Researcher: The target is a bacterial VapC family toxin from a type II toxin-antitoxin system: MSNELLVDTNILVYAIDEDSQFYATSRSVLQKKDKTLFTTSKNITEFLTVMTRSSGYGLSTETALNLLQKLIQQLEIIYPTPDSLATFLELVASYQPSGLKLHDFEIISIALANGICDIATFNQKDFQTITEITLFEL

The starting nanobody, numbered sequentially along its chain, is: QVQLVESGGGLVQPGGRLRLSCAASGFSGDIIARQWYRQSPGTERELVAAIYRIGGLTDYGDSVKGRFTISRDNAKTTVYLEMNSLKPEDTATYYCSAGVIYEEYWGRGTQVTVSS

Folding the sequences together gives this model.
Amino acid sequence: MSNELLVDTNILVYAIDEDSQFYATSRSVLQKKDKTLFTTSKNITEFLTVMTRSSGYGLSTETALNLLQKLIQQLEIIYPTPDSLATFLELVASYQPSGLKLHDFEIISIALANGICDIATFNQKDFQTITEITLFEL
Amino acid sequence: QVQLVESGGGLVQPGGRLRLSCAASGFSGDIIARQWYRQSPGTERELVAAIYRIGGLTDYGDSVKGRFTISRDNAKTTVYLEMNSLKPEDTATYYCSAGVIYEEYWGRGTQVTVSS
Repeated sequence: MSNELLVDTNILVYAIDEDSQFYATSRSVLQKKDKTLFTTSKNITEFLTVMTRSSGYGLSTETALNLLQKLIQQLEIIYPTPDSLATFLELVASYQPSGLKLHDFEIISIALANGICDIATFNQKDFQTITEITLFEL
Repeated sequence: QVQLVESGGGLVQPGGRLRLSCAASGFSGDIIARQWYRQSPGTERELVAAIYRIGGLTDYGDSVKGRFTISRDNAKTTVYLEMNSLKPEDTATYYCSAGVIYEEYWGRGTQVTVSS
């Protein structure tokens, strides 16, 4: 349980960007040998979106998929389930997020439904008030 | 708070040159793309130039290739658009944008008018 870590999209993105001020930290998270690393299928979609978006990295789909394949070799991928949807709706009722913040709660719900409550993310502000999770120290 | 501020627009004769600047402030994450767009009345906004974090890759709209150059300063907080051999067709409001992981931000725009 405490050795299971969900890796958020921003960690994945910065881990392929050697020029990022967050590169070294992101690589360090992905190289943790004492952790079993997870990400969600939703994080995969977000990663590919940032890689290919014209206001993002502007990469071809082929290049983006190649980068993704290198990253997911170190990760276990978890998926939405009926249980995660129930968790999601309960969290939404409790915290009342709006707009794009709902995507964060979807990711958290998938993690919690798989028994994972330790989250690695640079998005500390949006996650810090959620009592069901623990923010991994970056 | 996040701000993008364009400057350097104005009136110039055909064949002239201008340099636009876009200063970024208030961003907590990395800016992964900086772009210039333009829009004339009655048209869709069109890409003029883009510069990306990875490798400093650049992209240009077909109508400006060879005449315009996008660049950024060493601190990467300001991007520039060098516009040479200006034509009346380049008359437009020029907007800068900045892409981050989850969002895209826009400046208010600066007017460029190319007229004799």

Modeller: All the structures and outcomes here are computed predictions, with no experimental test behind them.

Researcher: What does E104H in the binder's CDR3 do?

Modeller: It ranks worse than the starting design, our baseline. Histidine still rests against target S55 but loses the glutamate's hydrogen bond to it, which suggests that touching this serine is not enough.

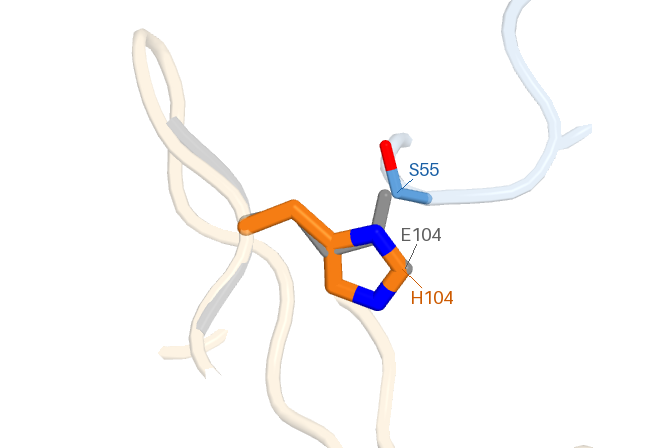
E104H beside target S55, with the old side chain gray, the new one orange and target residues blue. The close-ups each come from a single predicted structure, whose polar contacts are dashed; some don't hold up in repeat predictions, and the text doesn't count them.

Researcher: And L57R, in CDR2?

Modeller: Predicted binding is improved, so this becomes the baseline. Leucine makes no lasting contact, whereas arginine hydrogen-bonds to the backbone of target Y57 and G58. Its long reach and hydrogen-bond donors probably suit that loop.

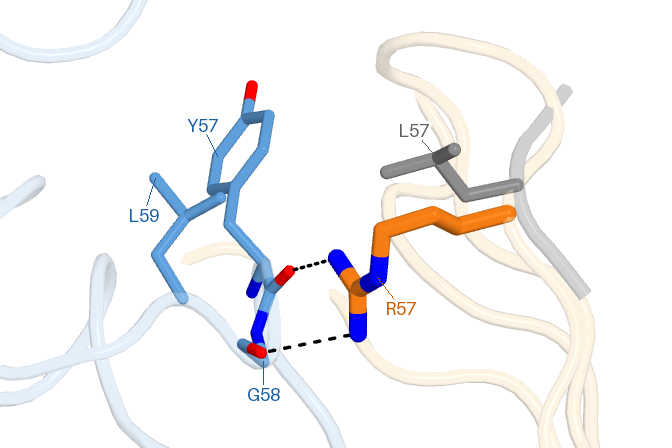
L57R with target Y57, G58 and L59.

Researcher: What about A33I in CDR1?

Modeller: That candidate ranks far worse. Either residue sits against target S55, but with isoleucine, binder Y52 loses its hydrogen bond to the target's S54 backbone and its packing on G56. Binder R53 also stops packing against target D17. The branched side chain may crowd the interface.

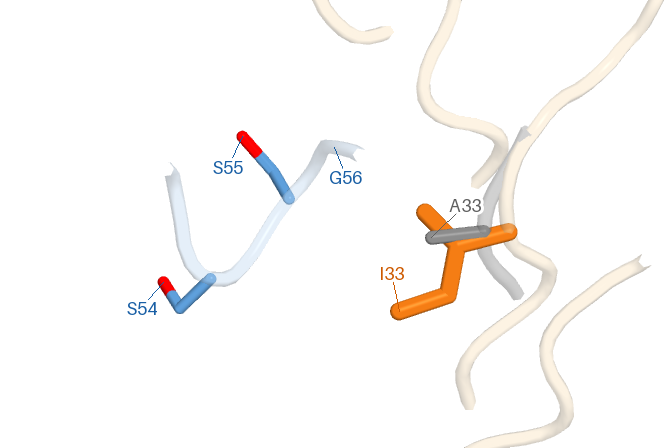
A33I with target S54, S55 and G56.

Researcher: And its neighbour, with I32M?

Modeller: Predicted binding is essentially unchanged. Methionine covers target G56 and Y57 as isoleucine does, so either hydrophobic shape seems acceptable. The baseline keeps I32.

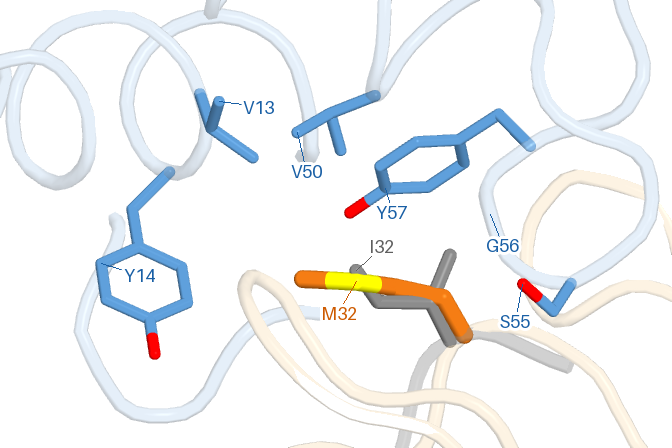
I32M with nearby target residues, including G56 and Y57.

Researcher: How does Y52H+R53Y+R57T fare in CDR2?

Modeller: It ranks worse. Binder H52 hydrogen-bonds to the backbone of target G56 instead of S54 and packs only on target Y57. Binder Y53 merely grazes target D19, giving up arginine's salt bridge to target D17, while T57 loses the backbone hydrogen bonds. The blame cannot be assigned to any single mutation.

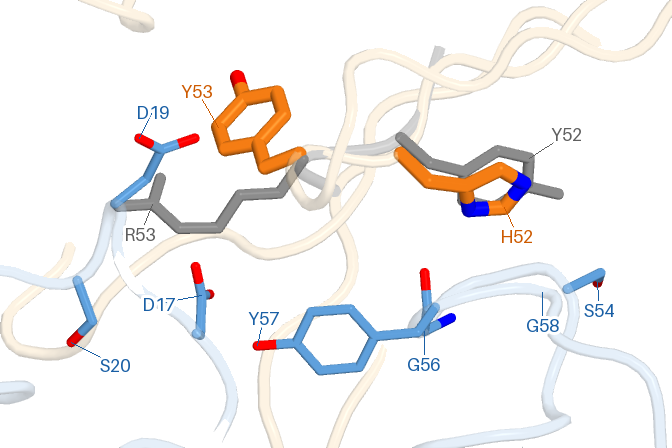
Y52H and R53Y with target D17, D19, S54, G56 and Y57.

Researcher: What happens with G99S in CDR3?

Modeller: Predicted binding is reduced. Glycine only brushes target S55, while serine packs against it and hydrogen-bonds to its backbone. However, binder E104 loses its own packing on that residue, so the new contact may come at a neighbour's expense.

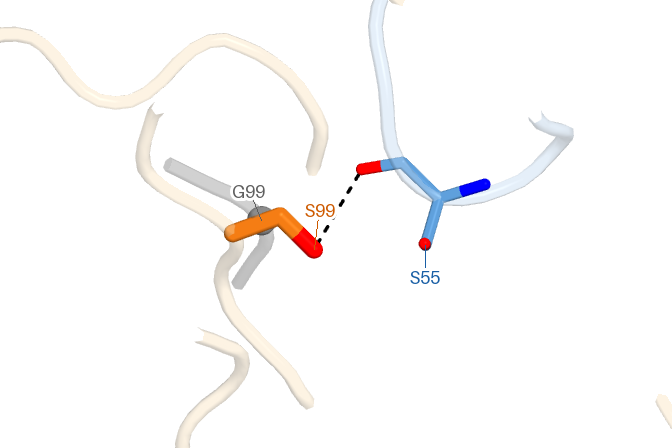
G99S beside target S55.

Researcher: And G29D in CDR1?

Modeller: It ranks about level with the baseline and is not kept. Both residues just skim target Y14 and F22, so the added charge apparently finds little to interact with.

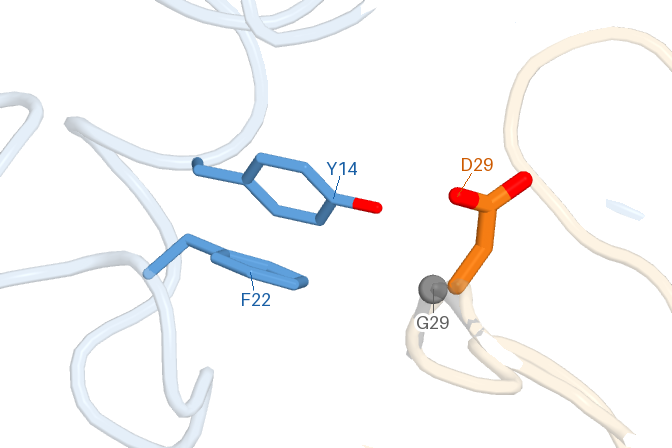
G29D with target Y14 and F22.

Researcher: What does Y52N do?

Modeller: Predicted binding is about the same, and tyrosine stays. Asparagine gives up the packing across target G56, Y57 and G58, and its hydrogen bond goes to the backbone of target G56 rather than S54. This suggests the ring is dispensable when a backbone hydrogen bond remains.

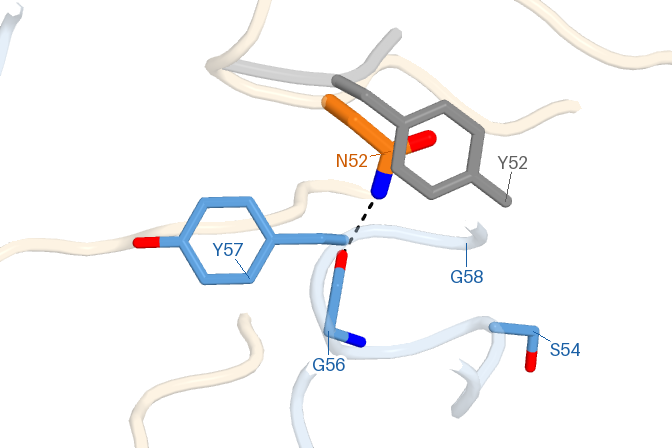
Y52N with target S54, G56, Y57 and G58.

Researcher: How about D30E in CDR1?

Modeller: This ranks better and joins L57R in the baseline. Glutamate keeps the hydrogen bonds to target S20 and Q21, trades packing on target Y14 for Q21, and in this model avoids the like charge of target D17. Elsewhere, the backbone of binder G55 bonds to target D19, while binder R53 loses its bond there. The extra length may let the acid sit more comfortably.

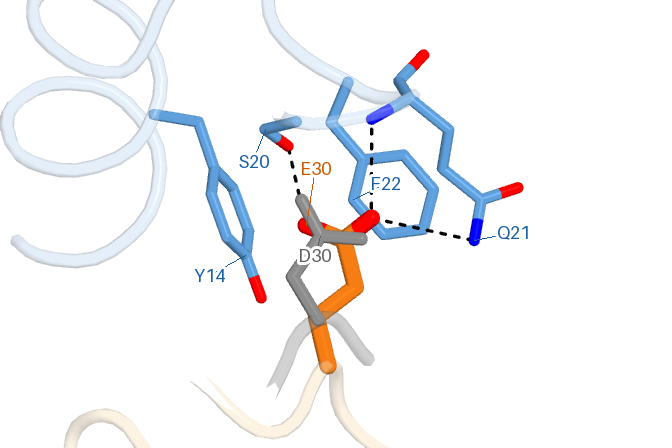
D30E with target Y14, S20, Q21 and F22.

Researcher: And A33H+G99W+E103D?

Modeller: It ranks far worse, and no reliable bound arrangement emerges. In the baseline, binder A33 and G99 lie by target S55, and binder E103 rests on target L100. Large rings replacing small residues could cause crowding, but the mutations' effects cannot be separated.

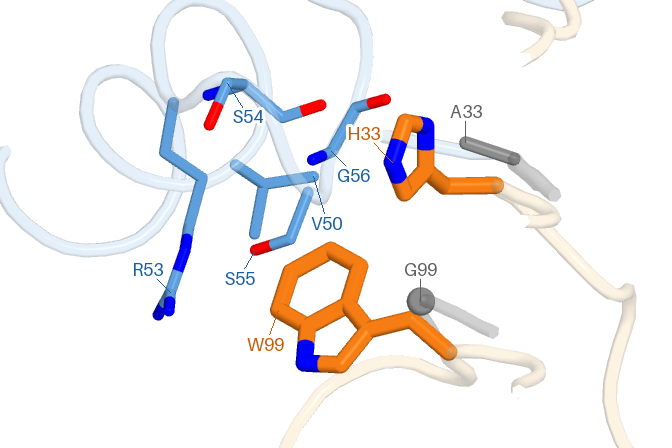
A33H and G99W with target V50, R53, S54, S55 and G56.

Researcher: What about R57Y?

Modeller: Predicted binding is reduced. Arginine's hydrogen bond to the target's Y57 backbone disappears, and tyrosine finds no stable contact. Binder Y37 and G55 also lose their bonds to target S54 and D19, respectively. Like leucine and threonine, tyrosine seems unable to engage the loop from here.

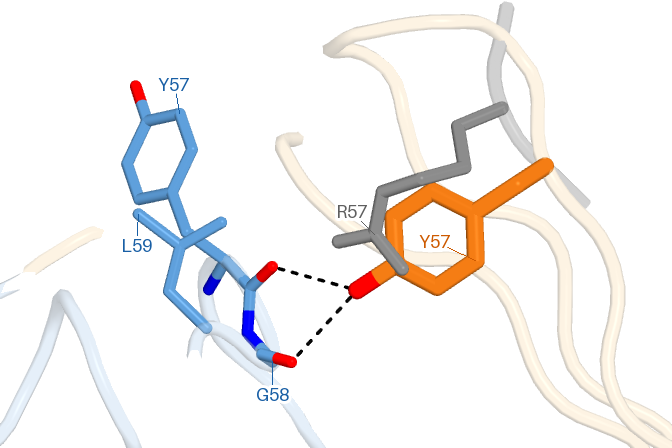
R57Y with target Y57, G58 and L59.

Researcher: And Y52R?

Modeller: Predicted binding is improved, and the mutation is carried forward. Arginine hydrogen-bonds to the backbone of target S54, as tyrosine does, and of G56, as asparagine does, while still packing on target Y57. Binder Q35 also gains a bond to target S54. Spanning these backbone sites is a plausible source of the gain.

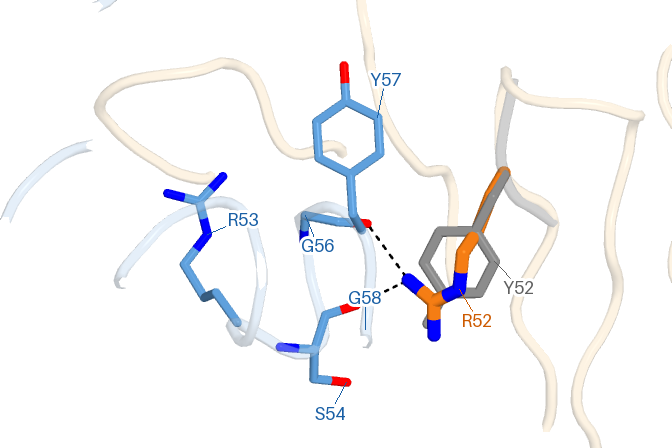
Y52R with target S54, G56, Y57 and G58.

Researcher: What does G99S do on this baseline?

Modeller: Here it ranks far worse. Serine again bonds to the backbone of target S55, but binder A33 loses its packing there, and binder Q35 swaps its bonds with target S54 for the S55 backbone. In both settings, even a small side chain appears to disturb its neighbours.

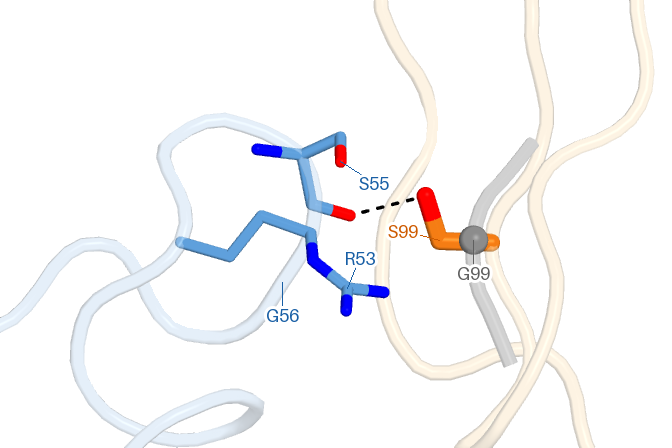
G99S with target R53, S55 and G56.

Researcher: How does E30P+R53L+I101L come out?

Modeller: Predicted binding is sharply reduced, with no trustworthy placement on the target. The mutations remove binder E30's hydrogen-bonding side chain and binder R53's charge, and reshape I101, which lies against target N10, V13 and Y14. Which change matters most is unresolved.

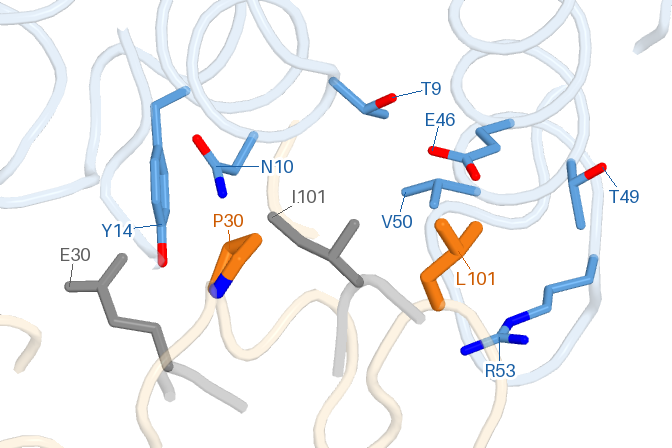
I101L and E30P with nearby target residues, including N10, Y14 and R53.

Researcher: And E30Y alone?

Modeller: It ranks far worse. Tyrosine packs against target Y14, D17 and S20 and hydrogen-bonds to D17, abandoning glutamate's bonds to S20 and Q21. Binder R53 loses its salt bridge to target D17 and its bond to target Y57. The ring probably disrupts a polar network that either acid supports.

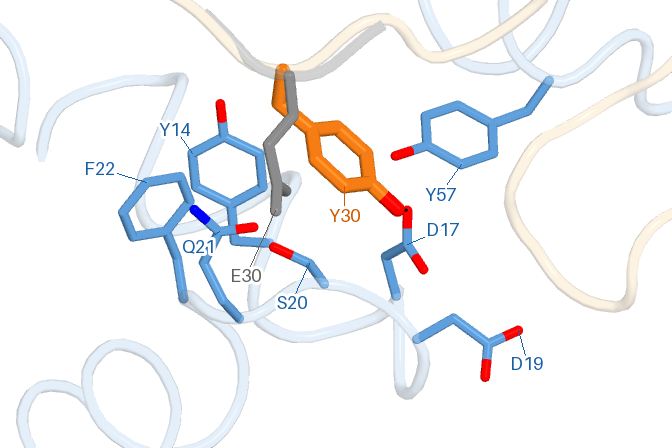
E30Y with target Y14, D17, S20, Q21 and F22.

Researcher: What about R53S+I54L+G56S in CDR2?

Modeller: The candidate ranks better and becomes the baseline. Binder S53 replaces the salt bridge to target D17 with a hydrogen bond. L54 retains isoleucine's packing on target D17 and Y57 and adds a bond from its backbone to target D19, which binder S56 only brushes. Binder R52 gains packing on target G58. No mutation can be credited alone, but the salt bridge appears dispensable in this combination.

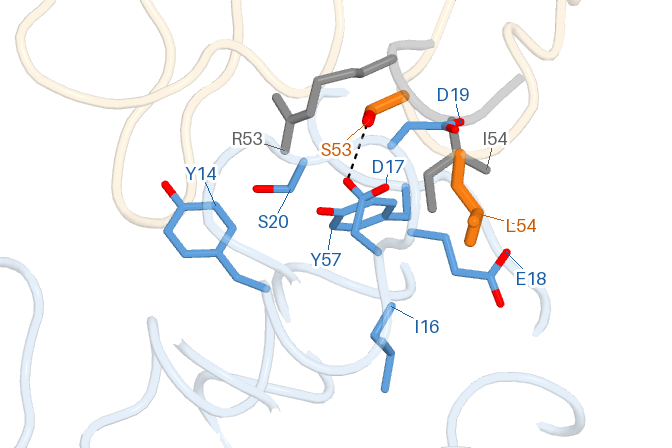
I54L and R53S with nearby target residues, including D17, D19 and Y57.

Researcher: Which design is best overall?

Modeller: That last candidate, carrying D30E+Y52R+R53S+I54L+G56S+L57R. It ranks far better than the start, and its interface is predicted with confidence.

Its sequence is: QVQLVESGGGLVQPGGRLRLSCAASGFSGEIIARQWYRQSPGTERELVAAIRSLGSRTDYGDSVKGRFTISRDNAKTTVYLEMNSLKPEDTATYYCSAGVIYEEYWGRGTQVTVSS

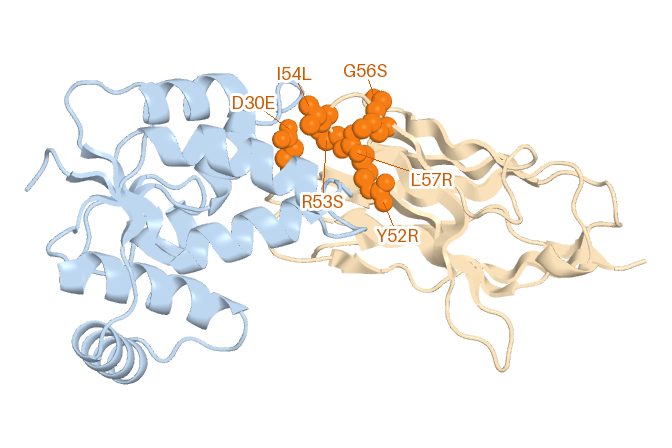
The final complex, with the target pale blue, the binder pale orange and side chains differing from the start as orange spheres.

Researcher: So what does this target want from a binder?

Modeller: The predictions favor hydrogen bonds to the target's S54–G58 loop, especially its backbone. Arginines at binder 52 and 57 supply these, supported by polar Q35, Y37 and E104, while isoleucine or methionine at 32 packs against the loop.

At target S20 and Q21, they favor glutamate at binder 30, even though it ends up near the like charge of target D17. Binder S53 and L54, favored as a set with S56, engage target D17 and D19. In CDR3, hydrophobic I101 covers target N10, V13 and Y14, and Y102 hydrogen-bonds to N10, though neither is varied alone.

The predictions also favor keeping alanine at binder 33 and glycine at 99, beside target S55. Avoid enlarging those residues, placing tyrosine at binder 30 or 57, or losing E104's hydrogen bond.